# An antibody Fv against a bacterial short-chain dehydrogenase

A phenylalanine stands at the end of one helix in this bacterial short-chain dehydrogenase, just before the chain turns through a pair of glycines. That aromatic ring beside a stretch of bare backbone was the landmark of the site for the antibody Fv described here. All the structures were models, and every reported gain, loss or neutral effect was a computational estimate.

Target sequence: MPRKLEGKVAIVTGGNSGIGEVTVHLFAQEGASLAIMARREEQGKIVQAAVQAKGGTAEIIRCGVSKSDDIRDAVDKTVALFGGVDVLFNNAGGGGPQQFPNESLQ

Starting Fv: VH: QVQLVQSGAEVKKPGASVKVSCETSGYDITGYSISWVRQAPGHGLEWMGWIFGRLGTTNYAQKLQGRVTMTTDTSTSTAYMELRSLRSDDTAVYYCARWNLNQNNRGYWGQGTLVTVSS VL: DIQMTQSPSSVSASVGDRVTITCRASQGIFNLLAWFQHKPGKAPKLLIYAASNLQSGVPSRFSGSGSGTDFTLTISSLQPEDFATYYCQQMASIKLTFGQGTRLEIK

The two are predicted to dock like this:
Amino acid sequence: MPRKLEGKVAIVTGGNSGIGEVTVHLFAQEGASLAIMARREEQGKIVQAAVQAKGGTAEIIRCGVSKSDDIRDAVDKTVALFGGVDVLFNNAGGGGPQQFPNESLQ
Amino acid sequence: QVQLVQSGAEVKKPGASVKVSCETSGYDITGYSISWVRQAPGHGLEWMGWIFGRLGTTNYAQKLQGRVTMTTDTSTSTAYMELRSLRSDDTAVYYCARWNLNQNNRGYWGQGTLVTVSS
Amino acid sequence: DIQMTQSPSSVSASVGDRVTITCRASQGIFNLLAWFQHKPGKAPKLLIYAASNLQSGVPSRFSGSGSGTDFTLTISSLQPEDFATYYCQQMASIKLTFGQGTRLEIK
């Protein structure tokens, strides 16, 4: 049986926080490629390495955080890098940025 | 299986436009971006831009901004690249491509289209 | 825009030689760099993605290393089919710029 997110691409903001980190691992387990948004290279490396150690795909994308223009920029960078975007999990902003419909894993 | 098949060679005069097509099969054209890359004789590969159909977004190389338009037609599963105000240095082989770091999408290229711009 | 500078512009080498090609980015791009092989009359072929990962079906004599701004493609023992032009491409920005290319020729 194919994994639920096989061939899909997910953007995660705040992936080094508790909920964000769990979400990254769940998405990777279900076959997604992960775009982890970070301001600097060192941010997100722990989560990236953990995903990669389990055979998953995750890459760090340099971007700002918390503004709608930053989210648009992250989407465009993810499209450039992974050829598309299917899911946006915005864990970094409390009620500010735009949201795409998120795919449920339930 | 994924295939990208491009339109045939074209000969154009300076100042004209050219529209190269890239017919896709084996996948949903809106689900993945398509990039266009060209190579002029004696020169290296030049990225021209990409289009992502699901969001209707495009991004073009800065030097081509204003002269290039990329579109998709979902009913025919075809991507298009139009280059306007042609100059002799636009003579090149033009490729459409679907390549990226997604584990399932690493290297689908069209066969190339030669566009010759001469008086 | 992120500029990619390759060195050398060309290299002459013999079958069996070890060849190293470098690529430098004008700003940090993490590991978001790909290497391509391009032969006349054919579409470019992906060799290495994410700086160091070998694409499926590519011979193990090809390897990539580096992060940040400085990247290297190495061919450990040249074969006749390896004579081609090699390009790096950064994938860290929205605009996916190529290096200018390195032509690998038979000595």

Numbering runs sequentially along each chain and follows no antibody scheme. Antibody residues carry a VH or VL label, and unlabelled residues belong to the target.

In the starting model, CDR-H3 lay against the landmark, Phe82, and its neighbour Leu81. VH Trp50 covered Asp76, Val79 and Ala80 on the helix, VH Ser33 met the backbone of Gly83, and VH Arg54 reached Asp86 in the following loop. The light chain touched the helix and the strand around Glu59. Each variant was built on the best design so far, the incumbent, and compared with it.

1. VH S33Q + VH N104Y + VL M91I was predicted to weaken binding greatly. VH Ser33 had rested against Gly83 with a hydrogen bond between their backbones, VL Met91 had touched Leu81, and VH Asn104 had only grazed Glu6 and Gly7. The variant could not be placed reliably on the target, so there were no new contacts to interpret. The starting design remained the incumbent.

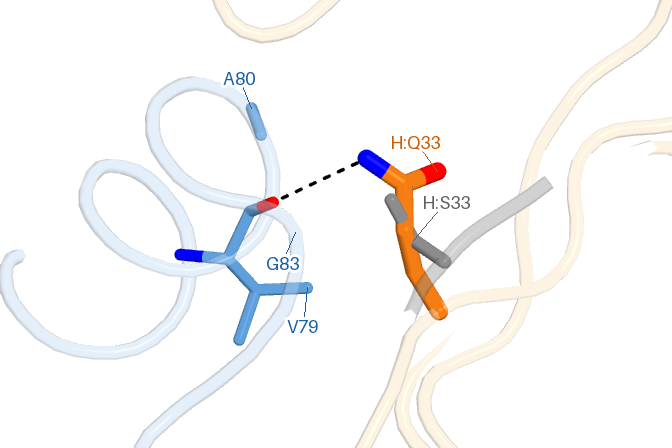
VH S33Q beside target Val79, Ala80 and Gly83, with the old side chain gray, the new one orange and the target's residues blue. Each close-up shows one of several predicted models, with close polar atoms joined by dashes; the discussion ignores those that don't recur across predictions.

2. VH Y32P + VL N31S + VL L32Y was far inferior by the score and was discarded. Previously, VL Asn31 had hydrogen-bonded to Glu59, VL Leu32 had lain against Glu59 and Leu81, and VH Tyr32 had brushed Gly7 and Gly83. No trustworthy binding arrangement emerged. Proline might have distorted CDR-H1, or tyrosine crowded the light chain's contact, but neither possibility was isolated.

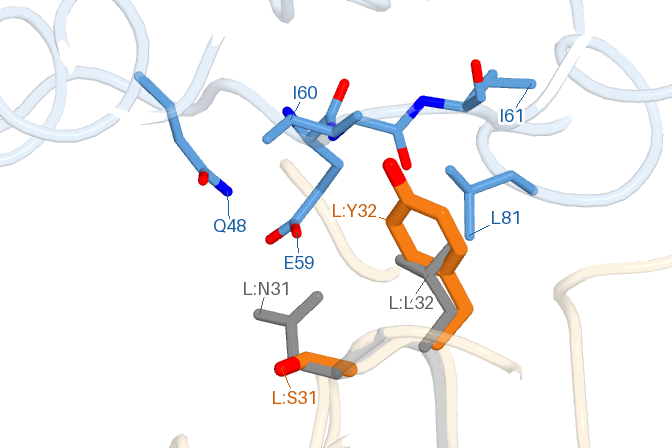
VL L32Y + VL N31S, laid onto the earlier design's pose, near target Glu59, Ile60, Ile61 and Leu81.

3. VH Y32R + VH F52Y + VH T57R was predicted to strengthen binding greatly. Where VH Tyr32 had made only glancing contact, arginine lay along Gly83, hydrogen-bonded to the Gly7 backbone and formed a salt bridge with Asp86. VH Tyr52 kept the phenylalanine's contacts with Val79 and Gly84 and added a hydrogen bond to the Val85 backbone. VH Arg57 formed a salt bridge with Asp76, which threonine had scarcely reached. Although VH Gln103 lost its bond to the Gly31 backbone, long, positive side chains appeared to suit the two aspartates. The three substitutions shared the credit and entered the incumbent together.

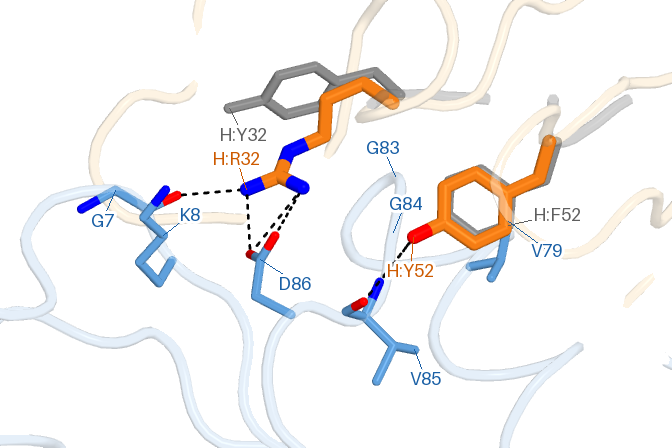
VH F52Y + VH Y32R with target Gly7, Val79, Gly83, Gly84, Val85 and Asp86.

4. VH S33Y + VH R54H + VL M91F was predicted to be harmful. VH Tyr33 kept the backbone bond to Gly83 and added contacts with Val79 and Ala80, including a hydrogen bond. However, the shorter, mostly neutral VH His54 lost arginine's links to Val85 and Asp86. VL Phe91 only skimmed Leu81, where methionine had sat firmly, and VH Leu101 lost Phe82. These losses together may have outweighed the tyrosine's additions, and the incumbent stayed.

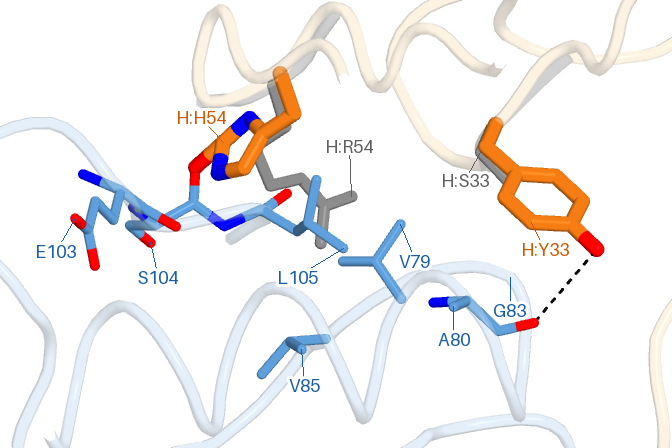
VH S33Y + VH R54H near target Val79, Ala80, Gly83, Val85 and Leu105.

5. VH N100T + VH L101I was inferior by the score and was dropped. VH Thr100 preserved the contacts with Phe82 and Gly83 and gained a hydrogen bond to the Phe82 backbone. VH Ile101 still held Leu81 and Phe82 but no longer reached Glu59, while VL Phe30 lost Glu41. Both new residues branch close to the backbone, which might have strained CDR-H3 in combination, but the contacts gave no clear explanation.

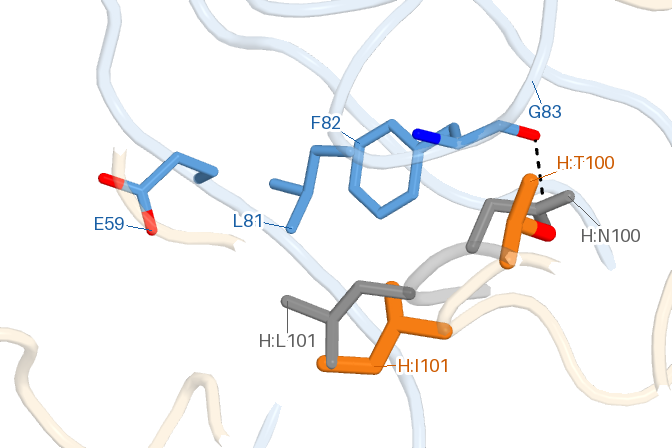
VH L101I + VH N100T against target Glu59, Leu81, Phe82 and Gly83.

6. VH Y52W + VH L101I was predicted to be harmless, with no real gain either. Tryptophan gave up the tyrosine's hydrogen bond but spread over Val75 and Val85 as well as Val79 and Gly84. VH Ile101 lost Glu59 and Leu81, backbone bond included, and settled against Val9 and Phe82. Both sites seemed able to accept another hydrophobic shape, though a gain at one could have hidden a loss at the other. The incumbent was retained.

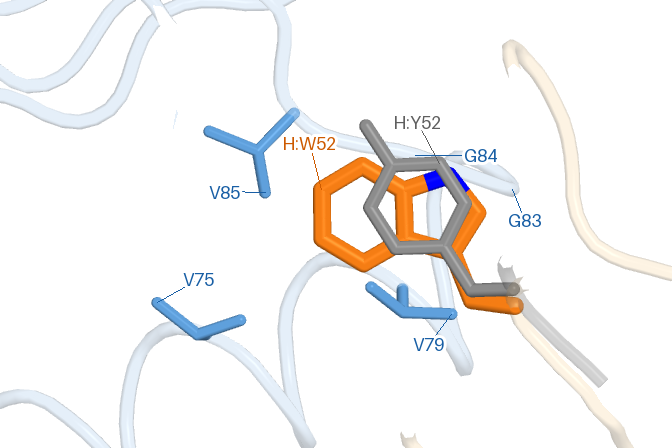
VH Y52W beside target Val75, Val79, Gly84 and Val85.

7. With VH S33T + VH Y52L + VL I94F, predicted binding weakened sharply. The replaced residues had spanned the site: VH Ser33 at Gly83, VH Tyr52 from Val79 to Val85, and VL Ile94 at Asp76 and Lys77. The model found no dependable placement for the variant, which was rejected. Extra bulk at VH 33 or VL 94 was a possible cause, but no single substitution could be blamed.

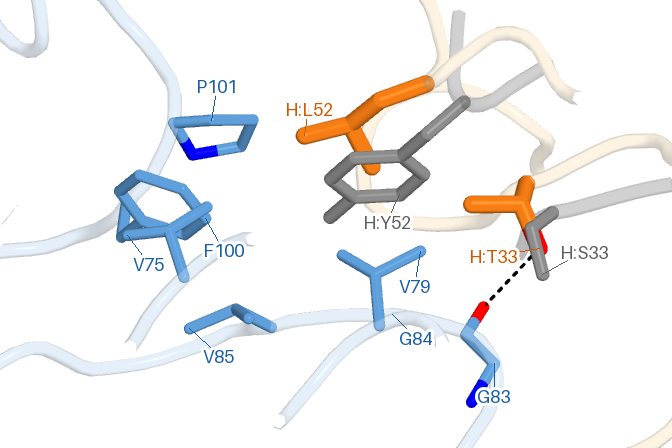
VH Y52L + VH S33T near target Val79, Gly83, Gly84 and Val85.

8. VH Q103P + VL N31D was superior by the score and became the incumbent. Proline touched Thr57, as glutamine had. VL Asn31 had by then been only faintly in contact with Glu59, and aspartate put a negative charge near that acid, normally an unfavorable arrangement. VL Phe30 picked up Lys45. The contacts did little to explain the improvement, though proline may have steadied CDR-H3 by restricting its backbone.

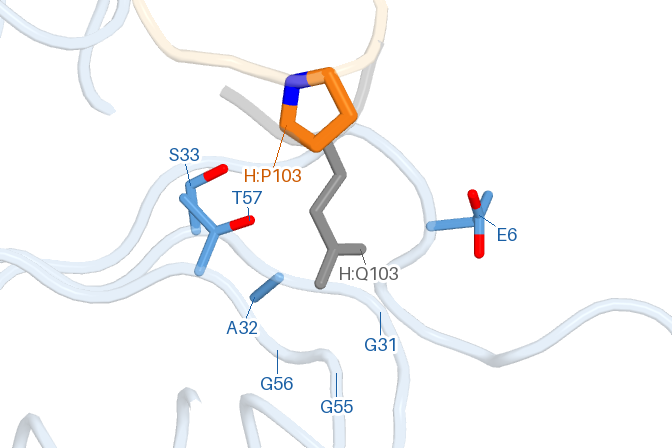
VH Q103P near target Gly31, Ser33 and Thr57.

9. VL L32F + VL I94A was predicted to weaken binding, leaving the incumbent in place. The larger VL Phe32 found only the partners leucine already had, Glu59 and Leu81. VL Ala94 kept Asp76 but fell short of Lys77, and VL Phe30 lost Lys45. Lysine's hydrocarbon stem offers a nonpolar surface, so uncovering it may have contributed to the decline.

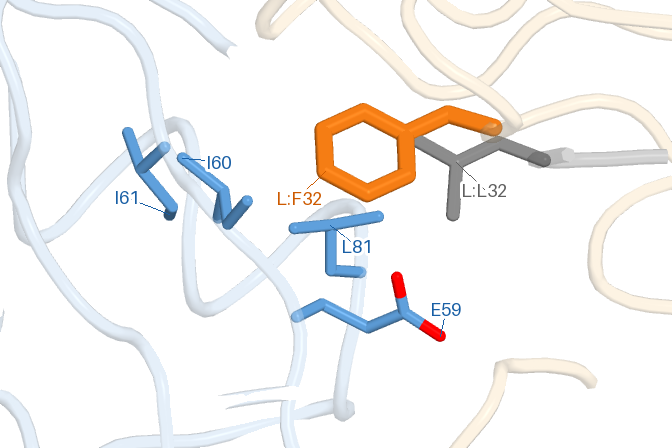
VL L32F with target Glu59, Ile60, Ile61 and Leu81.

10. VH Y52D + VH L101R + VH N102S proved inferior by the score. VH Arg101 kept all of leucine's contacts and added a salt bridge with Glu59. In contrast, VH Asp52 retained only Val79, and the short VH Ser102 lost the Gly7 hydrogen bond and most of its contact with Phe82. Light-chain contacts also shifted. A charge on the nonpolar Val79 patch and a looser hold on Gly7 plausibly cost more than the salt bridge returned. None of the three was kept.

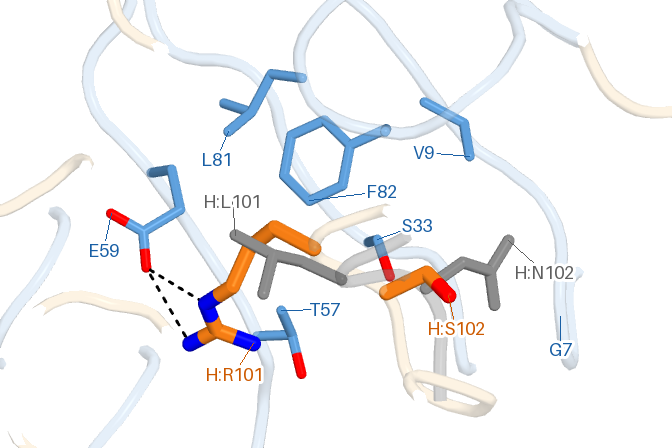
VH L101R + VH N102S among target Gly7, Val9, Glu59, Leu81 and Phe82.

11. VH P103E + VL F30Y + VL L32I was predicted to be harmful and was set aside. Glutamate made only fleeting contact with Thr57, where proline had rested. VL Tyr30 kept Glu41 and exchanged Lys45 for a hydrogen bond to Arg62, while VL Ile32 matched leucine's contacts. VH Asn100 and VH Asn102 even gained hydrogen bonds. The contacts therefore left the result unexplained, although losing proline's rigidity was a possible cause.

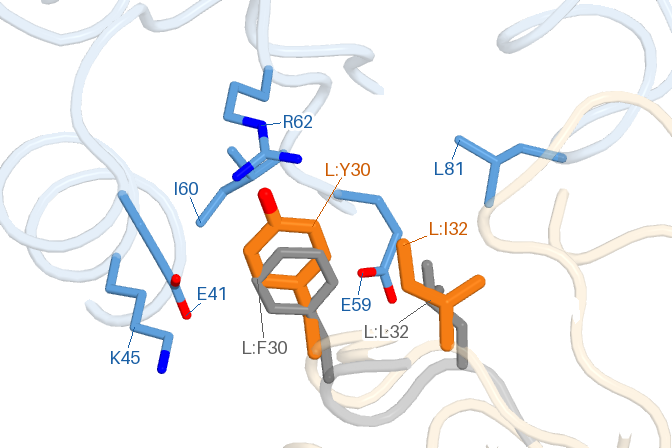
VL F30Y + VL L32I near target Glu41, Lys45, Glu59, Arg62 and Leu81.

12. For VH R32F + VH N102I + VL S93D, the prediction was weaker binding. VH Phe32 hardly met Gly83 and lost arginine's bonds to Gly7 and Asp86. VH Ile102 lay against Val9 and Phe82, but its side chain could not hydrogen-bond, and asparagine's link to Gly7 vanished. VL Asp93 stayed peripheral, like the serine before it. Despite some added light-chain contacts, hydrophobic groups appeared to be poor replacements for polar partners of the Gly7 backbone. The incumbent stood.

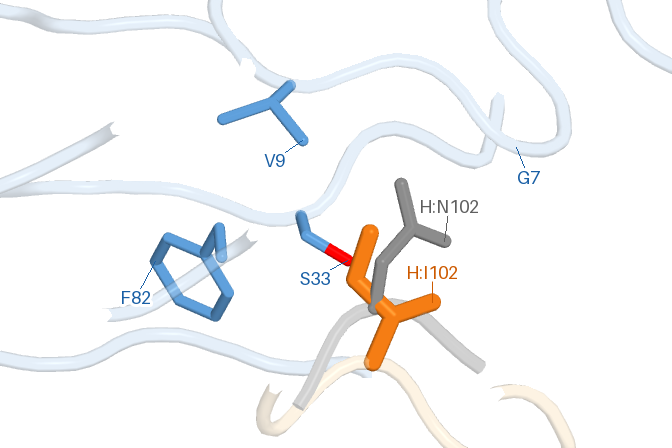
VH N102I beside target Gly7, Val9 and Phe82.

13. VL F30S + VL I94V was predicted to be helpful, and both substitutions joined the incumbent. Serine abandoned the phenylalanine's contacts with Glu41 and Lys45 and made no lasting ones of its own. Valine, though smaller than isoleucine, still covered Asp76 and Lys77. Across the interface, VH Arg54 gained contact with Pro101. Trimming the light chain may have let the heavy chain settle more closely, though the two effects were not separated.

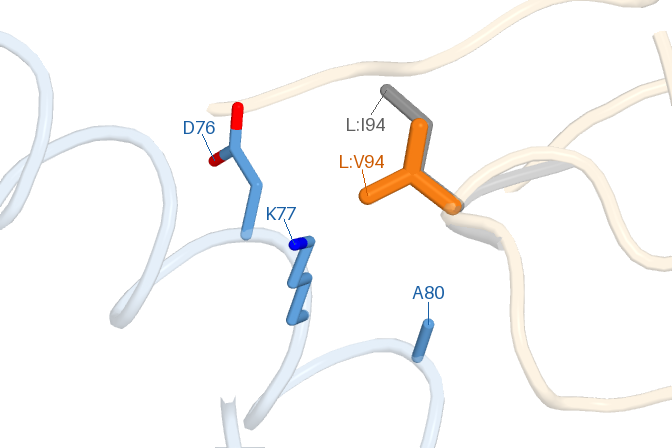
VL I94V against target Asp76, Lys77 and Ala80.

14. VH Y52L + VH L55I was about level with the incumbent by the score and did not replace it. VH Leu52 kept Val79 but lost Gly84 and Val85, and VH Ile55 let go of Phe100. VH Arg54 lost its bonds to Val85 and Asp86, while VH Arg32 left Gly83 and approached the like-charged Lys8. The contacts did not explain why so many losses cost so little. The result did suggest that leucine at VH 52 was not enough to account for variant 7.

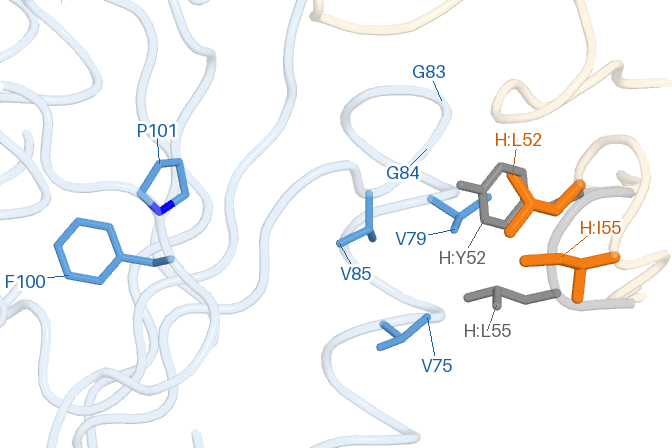
VH Y52L + VH L55I near target Val79, Gly84, Val85 and Phe100.

15. VH R32H + VH W50R + VH R54Y was predicted to weaken binding and was not adopted. VH His32 lost the bonds to Gly7 and Asp86. VH Arg50 touched only Ala80, whereas tryptophan had also covered Asp76 and Val79. VH Tyr54 merely brushed the loop around Phe100, giving up arginine's backbone hydrogen bonds and its salt bridges with Asp86 and Glu103. Removing both partners of Asp86 while uncovering the helix probably accounted for the decline.

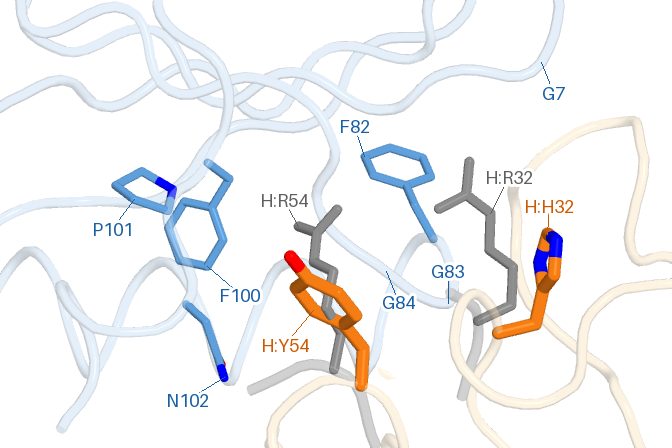
VH R54Y + VH R32H near target Gly7, Gly83, Phe100 and Pro101.

The best design was variant 13, carrying VH Y32R + F52Y + T57R + Q103P and VL F30S + N31D + I94V. It was far superior to the start by the score, and its interface was predicted with confidence.

Final Fv: VH: QVQLVQSGAEVKKPGASVKVSCETSGYDITGRSISWVRQAPGHGLEWMGWIYGRLGRTNYAQKLQGRVTMTTDTSTSTAYMELRSLRSDDTAVYYCARWNLNPNNRGYWGQGTLVTVSS VL: DIQMTQSPSSVSASVGDRVTITCRASQGISDLLAWFQHKPGKAPKLLIYAASNLQSGVPSRFSGSGSGTDFTLTISSLQPEDFATYYCQQMASVKLTFGQGTRLEIK

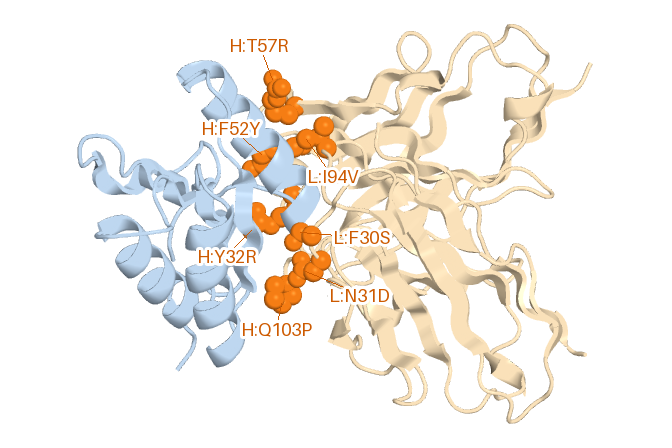
The whole final complex, with the target pale blue, the Fv pale orange and side chains that differ from the start as orange spheres.

The predictions favored a hydrophobic centre with positive charges around it. In the centre, VH Trp50 and VH Tyr52 covered Val79 and its neighbours, with tryptophan or leucine also tolerated at VH 52, and VH Leu101 and VL Leu32 met the Leu81 and Phe82 corner. Around it, arginines at VH 32, 54 and 57 paired with Asp86, Glu103 and Asp76, although the Asp86 bridge from VH 54 appeared dispensable in one variant. Exposed backbone favored polar partners: VH Arg32 and VH Asn102 at Gly7, and VH Ser33 at Gly83. The best combinations also had proline at VH 103, serine at VL 30 and a modest aliphatic side chain at VL 94.

The predictions argued against charged residues on the Val79 patch, hydrophobic replacements facing Gly7, and extra bulk at VL 32. Because substitutions always came in groups, each of these preferences remained an inference.